# Nanobody mutations against an RBP11-like protein

The target is the DNA-directed RNA polymerase RBP11-like dimerisation domain-containing protein.

Target sequence: MTMNNDELREEFPRLKRVNEYQVSIGNEDHTLMNILRYSINKKCEDVEYCGYTIPHPSEQISLFNVQFRESYKQNSENVYAALIEGLEGVEMIGKRLLEEIENFNK

Starting nanobody, numbered sequentially along the chain: QVQLVESGGGLVQAGGSLRLSCAASRRLDDFKDMAWFRQAPGKEREFVAKILFRYDYPTYGDSVKGRFTISRDKGKNTVYLQMDSLKPEDTAVYYCAASTNNRFSFRPDYYDYWGQGTQVTVSS

Predicted structure:
């Protein structure tokens, strides 16, 4: 019996908490990590450092770091908030470009 | 043109609970997020909680985490702050704030719209 996509997604969660400033993201590499880093740095004023590493390239796991200027704001919940904002920024880049393409064909 | 009106403040004994409300004059979908700040006499405005409307994602200041819960009722254009296990240190004027800008911050100067504030007093 072949598993559907929903069942595969449940058996292979991609995002995991590592610590108060770091998450791991499975099945992603420099492509997503670079644009996410760019987006967070543009949108998140309270972020002092945002970066990533791929400790074992063959394992398809990226470690993503978000460090805030104020230590009392440094916790996983605020890292997740920065990730949400960064991902929304990436989505908006795509939406803006799609709008430009649509206007070009008019 | 945007009005935010706080309510639900008052006097409560330590260990008690209050629920603050912030009613917006516009649809909550017009905002990116809404937040609560508080200011005690002689102190700067302190971040309490915010809710990012995209996924209703809450964040909290360290001093209230685990005791306060931010939420919203989209149909009523209202954001709530449930305050449990109140302490005398929670005594302050509580302000509701809203932002439409495309940036993320916990700083008060990033919020475009503010309510007039509601007093919360916690007695021992």
């Amino acid at each position: 019996m072949t598993m559907n996509n929903d069942e595969l997604r449940e058996e292979f969660p991609r995002l995991k908490r590592v610590n108060e400033y770091q998450v791991s993201i499975g099945n992603e590499d420099h492509t997503l990590m670079n644009i996410l880093r760019y987006s967070i740095n543009k949108k998140c004023e309270d972020v002092e450092y945002c970066g990533y590493t791929i400790p074992h390239p063959s394992e398809q796991i990226s470690l993503f770091n978000v460090q805030f200027r104020e230590s009392y704001k440094q916790n996983s919940e605020n890292v997740y908030a920065a990730l949400i904002e960064g991902l929304e920024g990436v989505e908006m880049i795509g939406k803006r470009l799609l709008e430009e393409i649509e206007n070009f064909n008019k | 043109q945007v009005q935010l009106v706080e309510s639900g403040g008052g006097l409560v004994q330590a260990g008690g609970s209050l629920r603050l409300s912030c009613a917006a004059s516009r649809r909550l979908d017009d905002f990116k997020d809404m937040a609560w700040f508080r200011q005690a006499p002689g102190k700067e405005r302190e971040f309490v909680a915010k809710i990012l409307f995209r996924y209703d994602y809450p964040t909290y200041g360290d001093s209230v985490k685990g005791r306060f819960t931010i939420s919203r009722d989209k149909g009523k254009n209202t954001v709530y702050l449930q305050m449990d296990s109140l302490k005398p240190e929670d005594t302050a004027v509580y302000y509701c704030a809203a932002s439409t800008n495309n940036r993320f911050s916990f700083r008060p100067d990033y919020y475009d719209y503010w309510g007039q504030g509601t007093q919360v007093t916690v007695s021992s």

All structures and effects on binding here are computed, so they are presumably reasonable guesses rather than measured results.

## Candidate 1: p.Tyr55His

The binder's Tyr55, in CDR2, rests against Ile84 on a target helix. Following p.Tyr55His, the target is predicted to be bound better than by the starting design, and this candidate becomes the current lead. His55 keeps the Ile84 contact, while binder Leu52 loses touch with target Ala81. The smaller ring seems to fit, but the contacts do not explain the gain.

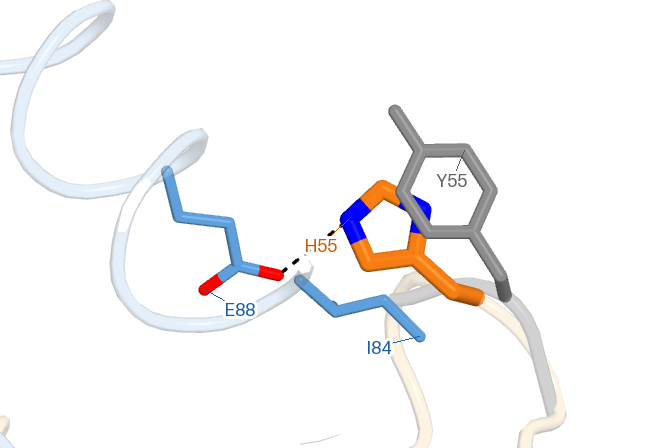
Close-up of p.Tyr55His, with the old side chain gray, the new one orange, and target Ile84 and Glu88 blue. Throughout, dashed lines are the polar contacts of just the one model drawn; the text goes by what most predictions agree on, which may be fewer bonds.

## Candidate 2: p.Arg103Lys and p.Ser105His

In CDR3, Arg103 lies against target Glu45 and forms a salt bridge with it, while Ser105 hydrogen-bonds to target Asp46. The prediction for this pair is weakened binding relative to the current lead, which stays. No reliable bound arrangement emerges. Lysine keeps the charge with less reach, and histidine is bulkier than serine, so either could disturb the fit to this acidic loop.

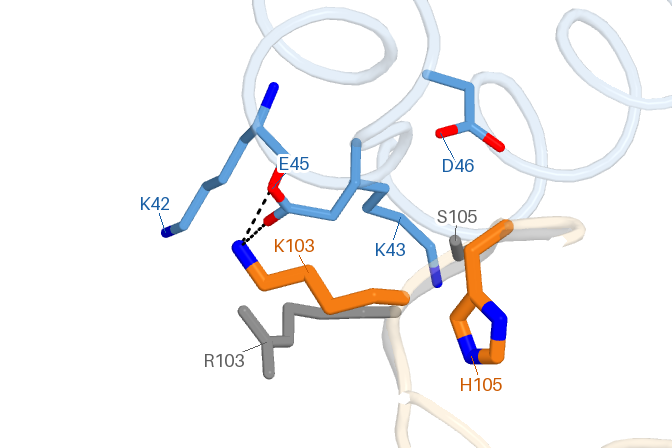
Mutations p.Arg103Lys and p.Ser105His with target Lys42, Lys43, Glu45 and Asp46.

## Candidate 3: p.Thr59Phe and p.Phe104Gly

Thr59 in CDR2 hydrogen-bonds to target Asn78. Phe104 in CDR3 pairs its backbone with those of target Lys43 and Glu45, and sits against Cys44, Ala81 and Glu85. Relative to the current lead, these mutations make the nanobody a far poorer predicted binder, and both are dropped. The binder cannot be placed with confidence. Glycine removes the ring and may loosen the paired backbone, though losing the Thr59 hydroxyl could also matter.

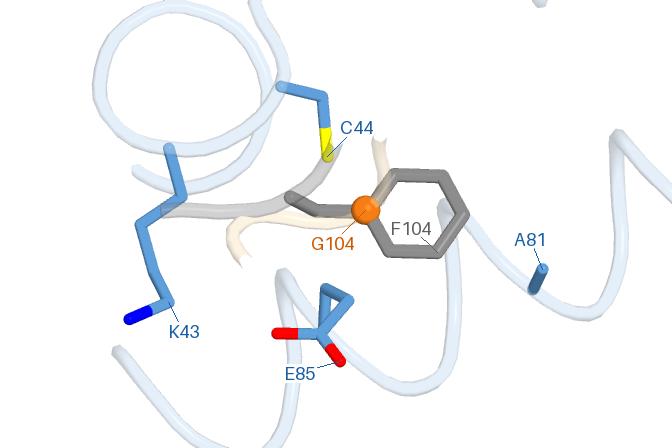
Mutation p.Phe104Gly with target Lys43, Cys44, Ala81 and Glu85.

## Candidate 4: p.Phe106Trp

Phe106 in CDR3 touches target Asp46, Phe68, Lys73 and Asn78, and its backbone hydrogen-bonds to Asp46. With p.Phe106Trp, the modelled binder may well hold the target more avidly, so the mutation is kept. Trp106 retains all those contacts, although binder Asp62 loses a hydrogen bond to target Asn75. The larger indole probably covers the same patch more fully.

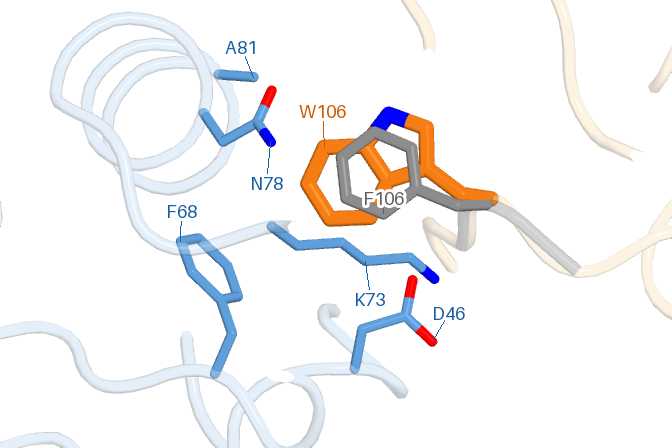
Mutation p.Phe106Trp with target Asp46, Phe68, Lys73, Asn78 and Ala81.

## Candidate 5: p.Phe31Leu and p.Arg54Lys

Phe31 in CDR1 has no stable target contact. Arg54 in CDR2 forms a salt bridge with target Glu91 but sits near the target's positive Lys95. Given both mutations, the binder is expected to bind better, and both join the current lead.

Leu31 likewise makes no lasting contact, while Lys54 lies along target Glu88 and bridges to both Glu88 and Glu91. Binder Leu52 now touches target Ile84, and binder Lys32 loses both its proximity to target Lys43 and its salt bridge with Glu85. Better charge pairing is a plausible cause, but neither mutation is tested alone.

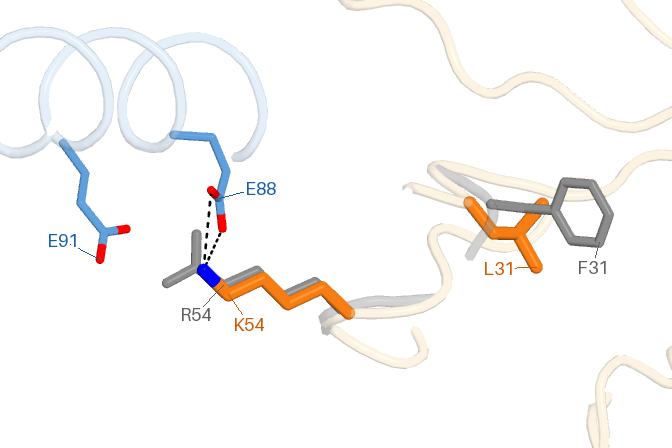
Mutations p.Arg54Lys and p.Phe31Leu with target Glu88 and Glu91.

## Candidate 6: p.His55Lys

In the current lead, His55 touches target Ile84 and Glu88 and hydrogen-bonds to the latter. Following p.His55Lys, the target is predicted to be bound far worse, so histidine stays. The complex has no dependable geometry. Despite the nearby target glutamates, a flexible cation apparently cannot replace a ring against Ile84.

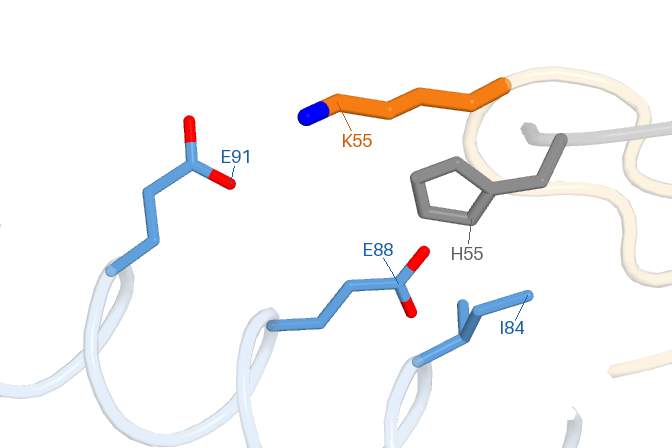
Mutation p.His55Lys with target Ile84, Glu88 and Glu91.

## Candidate 7: p.Tyr57Arg and p.Arg103Lys

Tyr57 in CDR2 covers target Tyr80, Ala81 and Ile84 and hydrogen-bonds to the Glu77 backbone. Binder Arg103 pairs with target Glu45. The computed verdict is greatly weakened binding, and the current lead stands. The new contacts are too uncertain to read. Arginine may suit the largely nonpolar helix face poorly, but Lys103 also appears in candidate 2 and could share the blame.

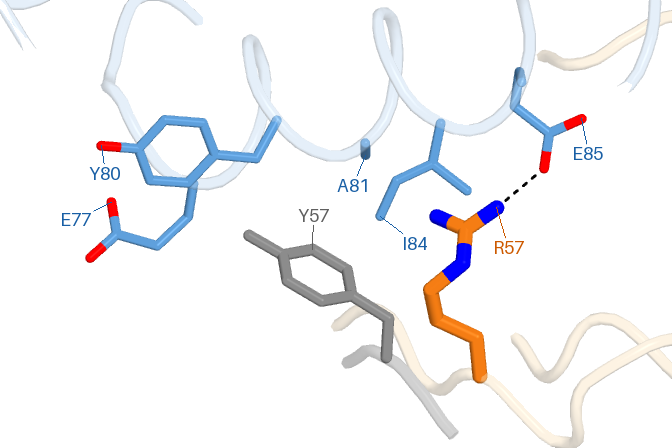
Mutation p.Tyr57Arg with target Glu77, Tyr80, Ala81 and Ile84.

## Candidate 8: p.Tyr57Trp and p.Phe104Tyr

Binder Tyr57 and Phe104 both meet target Ala81, the first also reaching Tyr80 and Ile84, the second Cys44 and Glu85. Relative to the current lead, these aromatic swaps make a much poorer predicted binder, and neither is kept.

Both new residues preserve the old contacts. Binder Lys54 stops resting on target Glu88, binder Thr59 touches target Asn78, and binder Lys32 returns to target Lys43 and Glu85. These shifts do not explain so large a loss. A crowded indole or a poorly accommodated hydroxyl is possible.

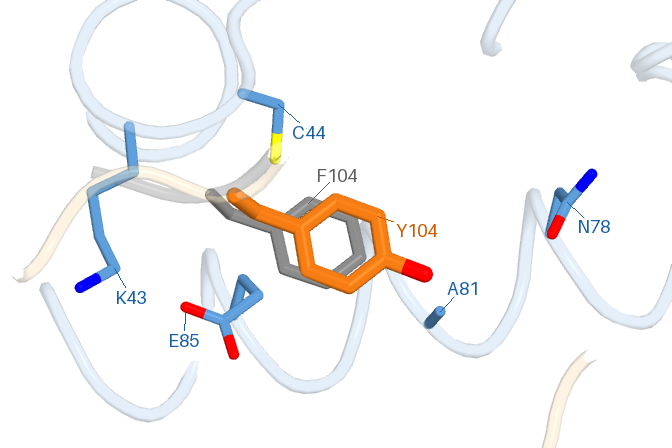
Mutation p.Phe104Tyr with target Cys44, Asn78, Ala81 and Glu85.

## Candidate 9: p.Leu52Met and p.Tyr111Phe

Leu52 in CDR2 touches target Ile84, while Tyr111 in CDR3 makes no consistent contact. With these mutations, the binder may well bind more avidly, according to the prediction, and both are carried forward. Met52 spreads over target Ala81, Ile84 and Glu85, although binder Lys54 loses its salt bridge to target Glu91. The longer, flexible methionine plausibly follows the helix better. Phe111 remains unengaged but could act indirectly.

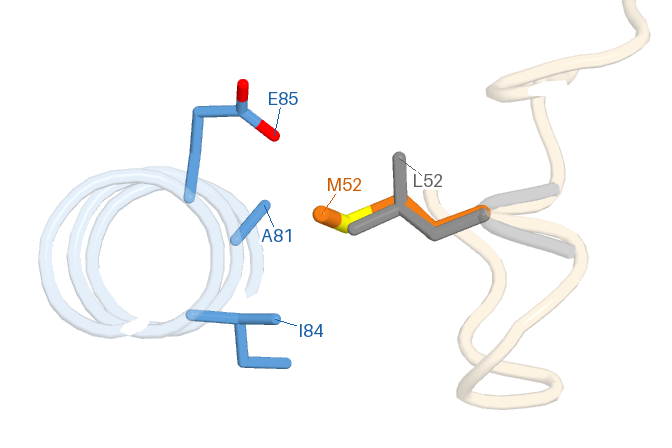
Mutation p.Leu52Met with target Ala81, Ile84 and Glu85.

## Candidate 10: p.Asn102Asp and p.Phe104Trp

In CDR3, the Asn102 backbone hydrogen-bonds to target Lys43, and Phe104 sits against target Cys44, Ala81 and Glu85. Given this pair, the binder is expected to bind about as before, so the current lead stays. Both positions keep their contacts, Asp102 adds a salt bridge to target Arg96, and binder Tyr57 leans on target Glu77. The new bridge may barely repay the cost of shedding water, or the mutations may offset each other.

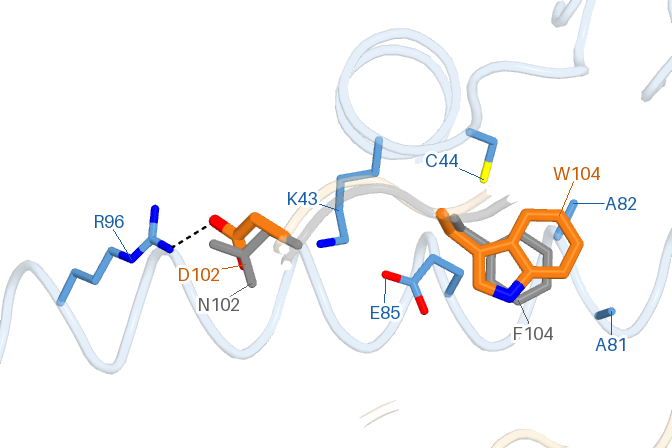
Mutations p.Phe104Trp and p.Asn102Asp with target Lys43, Cys44, Ala81, Glu85 and Arg96.

## Candidate 11: p.Leu31Phe and p.Phe104Trp

Binder Leu31 has no regular partner on the target, while Phe104 occupies the site formed by target Cys44, Ala81 and Glu85. Following these mutations, the target is predicted to be bound worse than by the current lead, and the pair is dropped. Trp104 repeats the phenylalanine's contacts and Phe31 adds none, leaving the loss unexplained. Together with candidate 5, this hints at an indirect preference for Leu31.

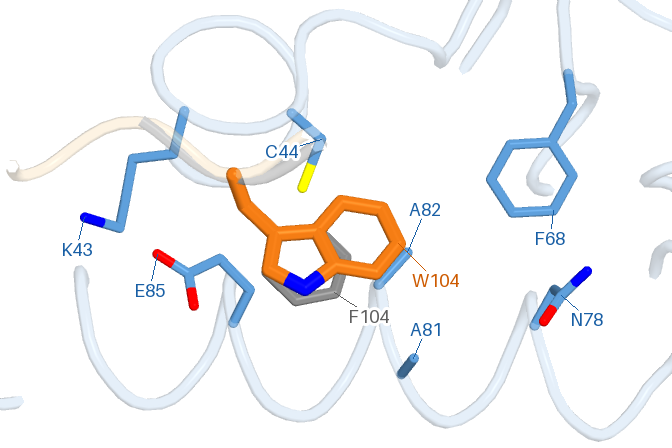
Mutation p.Phe104Trp with target Cys44, Phe68, Ala81, Ala82 and Glu85.

## Candidate 12: p.Phe53Leu and p.Phe104Trp

Phe53 in CDR2 makes no lasting target contact, and binder Phe104 still meets target Cys44, Ala81 and Glu85. The prediction here is improved binding, and this candidate becomes the current lead.

Trp104 now also reaches target Ala82, and binder Arg107 gains a salt bridge with target Glu45. The binder loses hydrogen bonds from Asn102 to target Lys43 and from Tyr110 to target Glu45, along with Ser105's contact with that glutamate. Leu53 has no stable contact, but since Trp104 brings no net gain in its earlier pairings, Leu53 may help the loops settle or contribute independently.

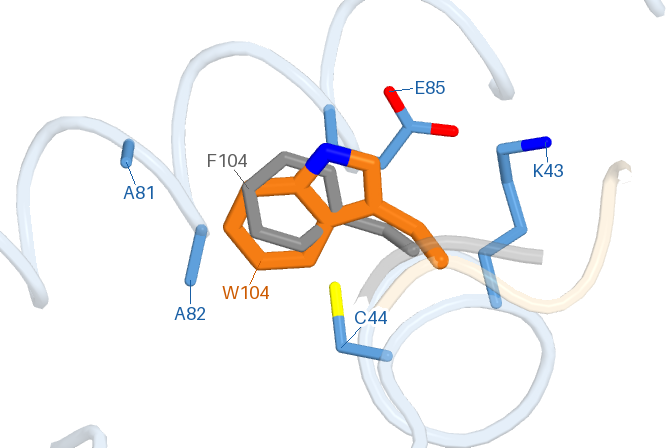
Mutation p.Phe104Trp with target Lys43, Cys44, Ala81, Ala82 and Glu85.

## Candidate 13: p.His55Lys and p.Trp104Ile

Binder His55 engages target Ile84 and Glu88, while Trp104 covers target Cys44, Ala81, Ala82 and Glu85. Relative to the current lead, the mutations make a far poorer predicted binder and are discarded. No convincing placement on the target is found. Lys55 alone causes a large predicted loss in candidate 6, so this says little about isoleucine at 104.

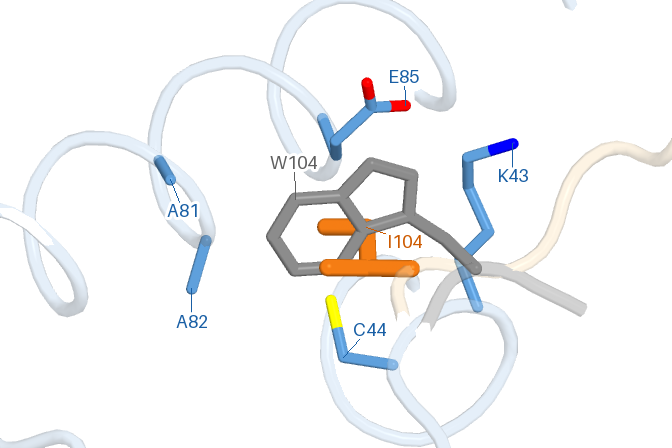
Mutation p.Trp104Ile with target Cys44, Ala81, Ala82 and Glu85.

## Candidate 14: p.Arg103Tyr

Binder Arg103 lies against target Glu45 and pairs with its charge. With p.Arg103Tyr, the modelled binder may well bind less avidly, so arginine stays. Tyr103 rests on target Lys43 instead, and binder Arg107 also loses its bridge to Glu45. Binder Trp104 trades target Ala82 for Phe68, and Trp106 leaves target Ala81. Binder Asn102 and Tyr110 regain their hydrogen bonds, which apparently cannot make up for the lost charge pairing.

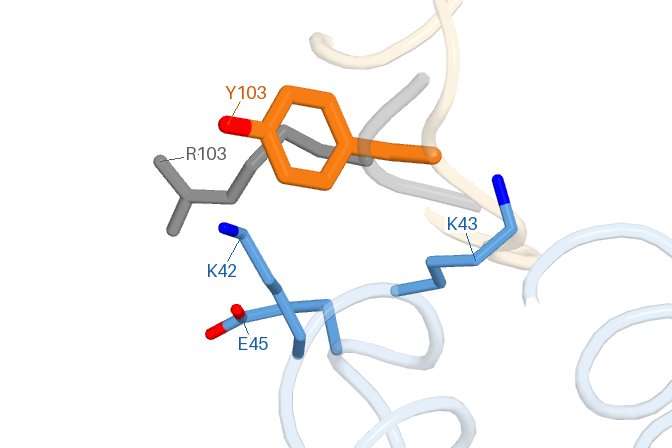
Mutation p.Arg103Tyr with target Lys42, Lys43 and Glu45.

## Candidate 15: p.His55Tyr and p.Trp104Phe

Both mutations restore starting residues, replacing the histidine against target Ile84 and Glu88 and the tryptophan that reaches target Ala82. Given these reversions, the binder is expected to bind worse, and the current lead stands. Tyr55 touches Ile84 and hydrogen-bonds to Glu88 without resting against it. Phe104 misses Ala82, and binder Lys54 and Trp106 also lose packing. A looser fit may outweigh the contacts regained by binder Asn102, Ser105 and Tyr110.

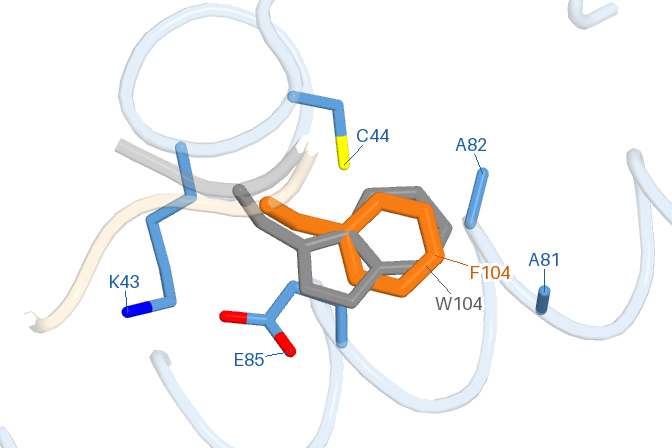
Mutation p.Trp104Phe with target Cys44, Ala81, Ala82 and Glu85.

## Candidate 16: p.Met52Leu and p.Trp106Thr

Binder Met52 spans target Ala81, Ile84 and Glu85, and Trp106 covers target Asp46, Phe68, Lys73, Asn78 and Ala81. Computed binding is greatly weakened relative to the current lead, so neither mutation is kept. Leu52 touches only Ile84. Thr106 keeps the backbone bond and adds hydrogen bonds to Asp46 and Lys73, but the ring's packing is gone, and binder Trp104 leaves target Ala82. Polar bonds seem a poor exchange for the surface lost at both positions.

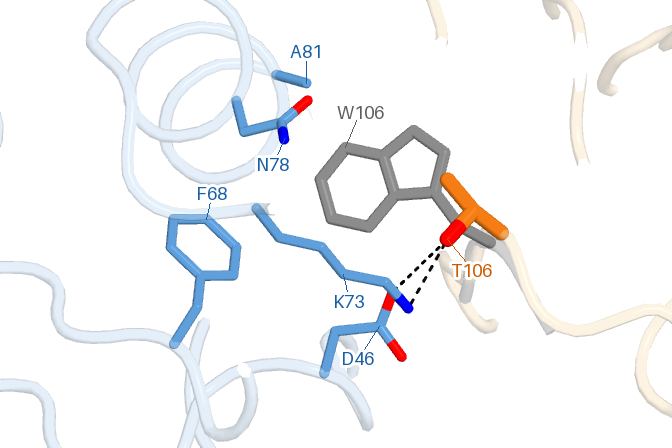
Mutation p.Trp106Thr with target Asp46, Phe68, Lys73, Asn78 and Ala81.

## Candidate 17: p.Arg103Leu and p.Trp104Phe

Binder Arg103 bridges to target Glu45, and Trp104 sits against target Cys44, Ala81, Ala82 and Glu85. Following these mutations, the target is predicted to be bound worse, and the current lead is retained. Leu103 touches target Lys43 and Glu45 but cannot form a salt bridge, Phe104 falls short of Ala82, and binder Met52 loses target Glu85. Both the missing charge and the smaller ring may contribute.

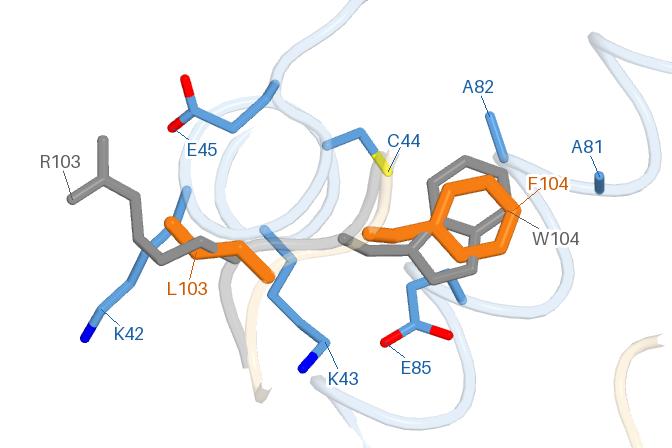
Mutations p.Trp104Phe and p.Arg103Leu with target Lys43, Cys44, Glu45, Ala81, Ala82 and Glu85.

## The final design and what the target favors

Candidate 12 is the best overall, with a confidently modelled interface and far better predicted binding than the start. It carries p.Phe31Leu, p.Leu52Met, p.Phe53Leu, p.Arg54Lys, p.Tyr55His, p.Phe104Trp, p.Phe106Trp and p.Tyr111Phe.

Final sequence: QVQLVESGGGLVQAGGSLRLSCAASRRLDDLKDMAWFRQAPGKEREFVAKIMLKHDYPTYGDSVKGRFTISRDKGKNTVYLQMDSLKPEDTAVYYCAASTNNRWSWRPDYFDYWGQGTQVTVSS

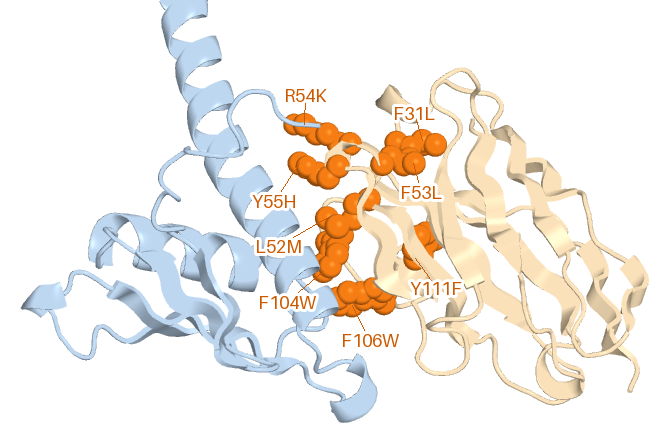
The final complex, with the target pale blue, the binder pale orange, and side chains that differ from the start as orange spheres.

The predictions favor large aromatics in CDR3, between the target's Cys44 loop and Ala81 helix. Tryptophan at binder position 106 helps on its own, whereas at 104, where the backbone pairs with the target's, the result depends on the accompanying mutation. The target's acidic Glu45 and Asp46 are well served by binder Arg103 and Arg107, with a small hydrogen-bonding serine at 105.

Along the target helix around Ile84 and Glu88, they favor a CDR2 with flexible, nonpolar Met52, positive Lys54, a compact polar ring in His55, and aromatic Tyr57. Only the histidine is tested in isolation.

The predictions argue against lysine at binder position 55 and against giving up Arg103. On the weaker evidence of paired mutations, they also discourage small residues at 104 or 106, tyrosine at 104, and arginine or tryptophan at 57.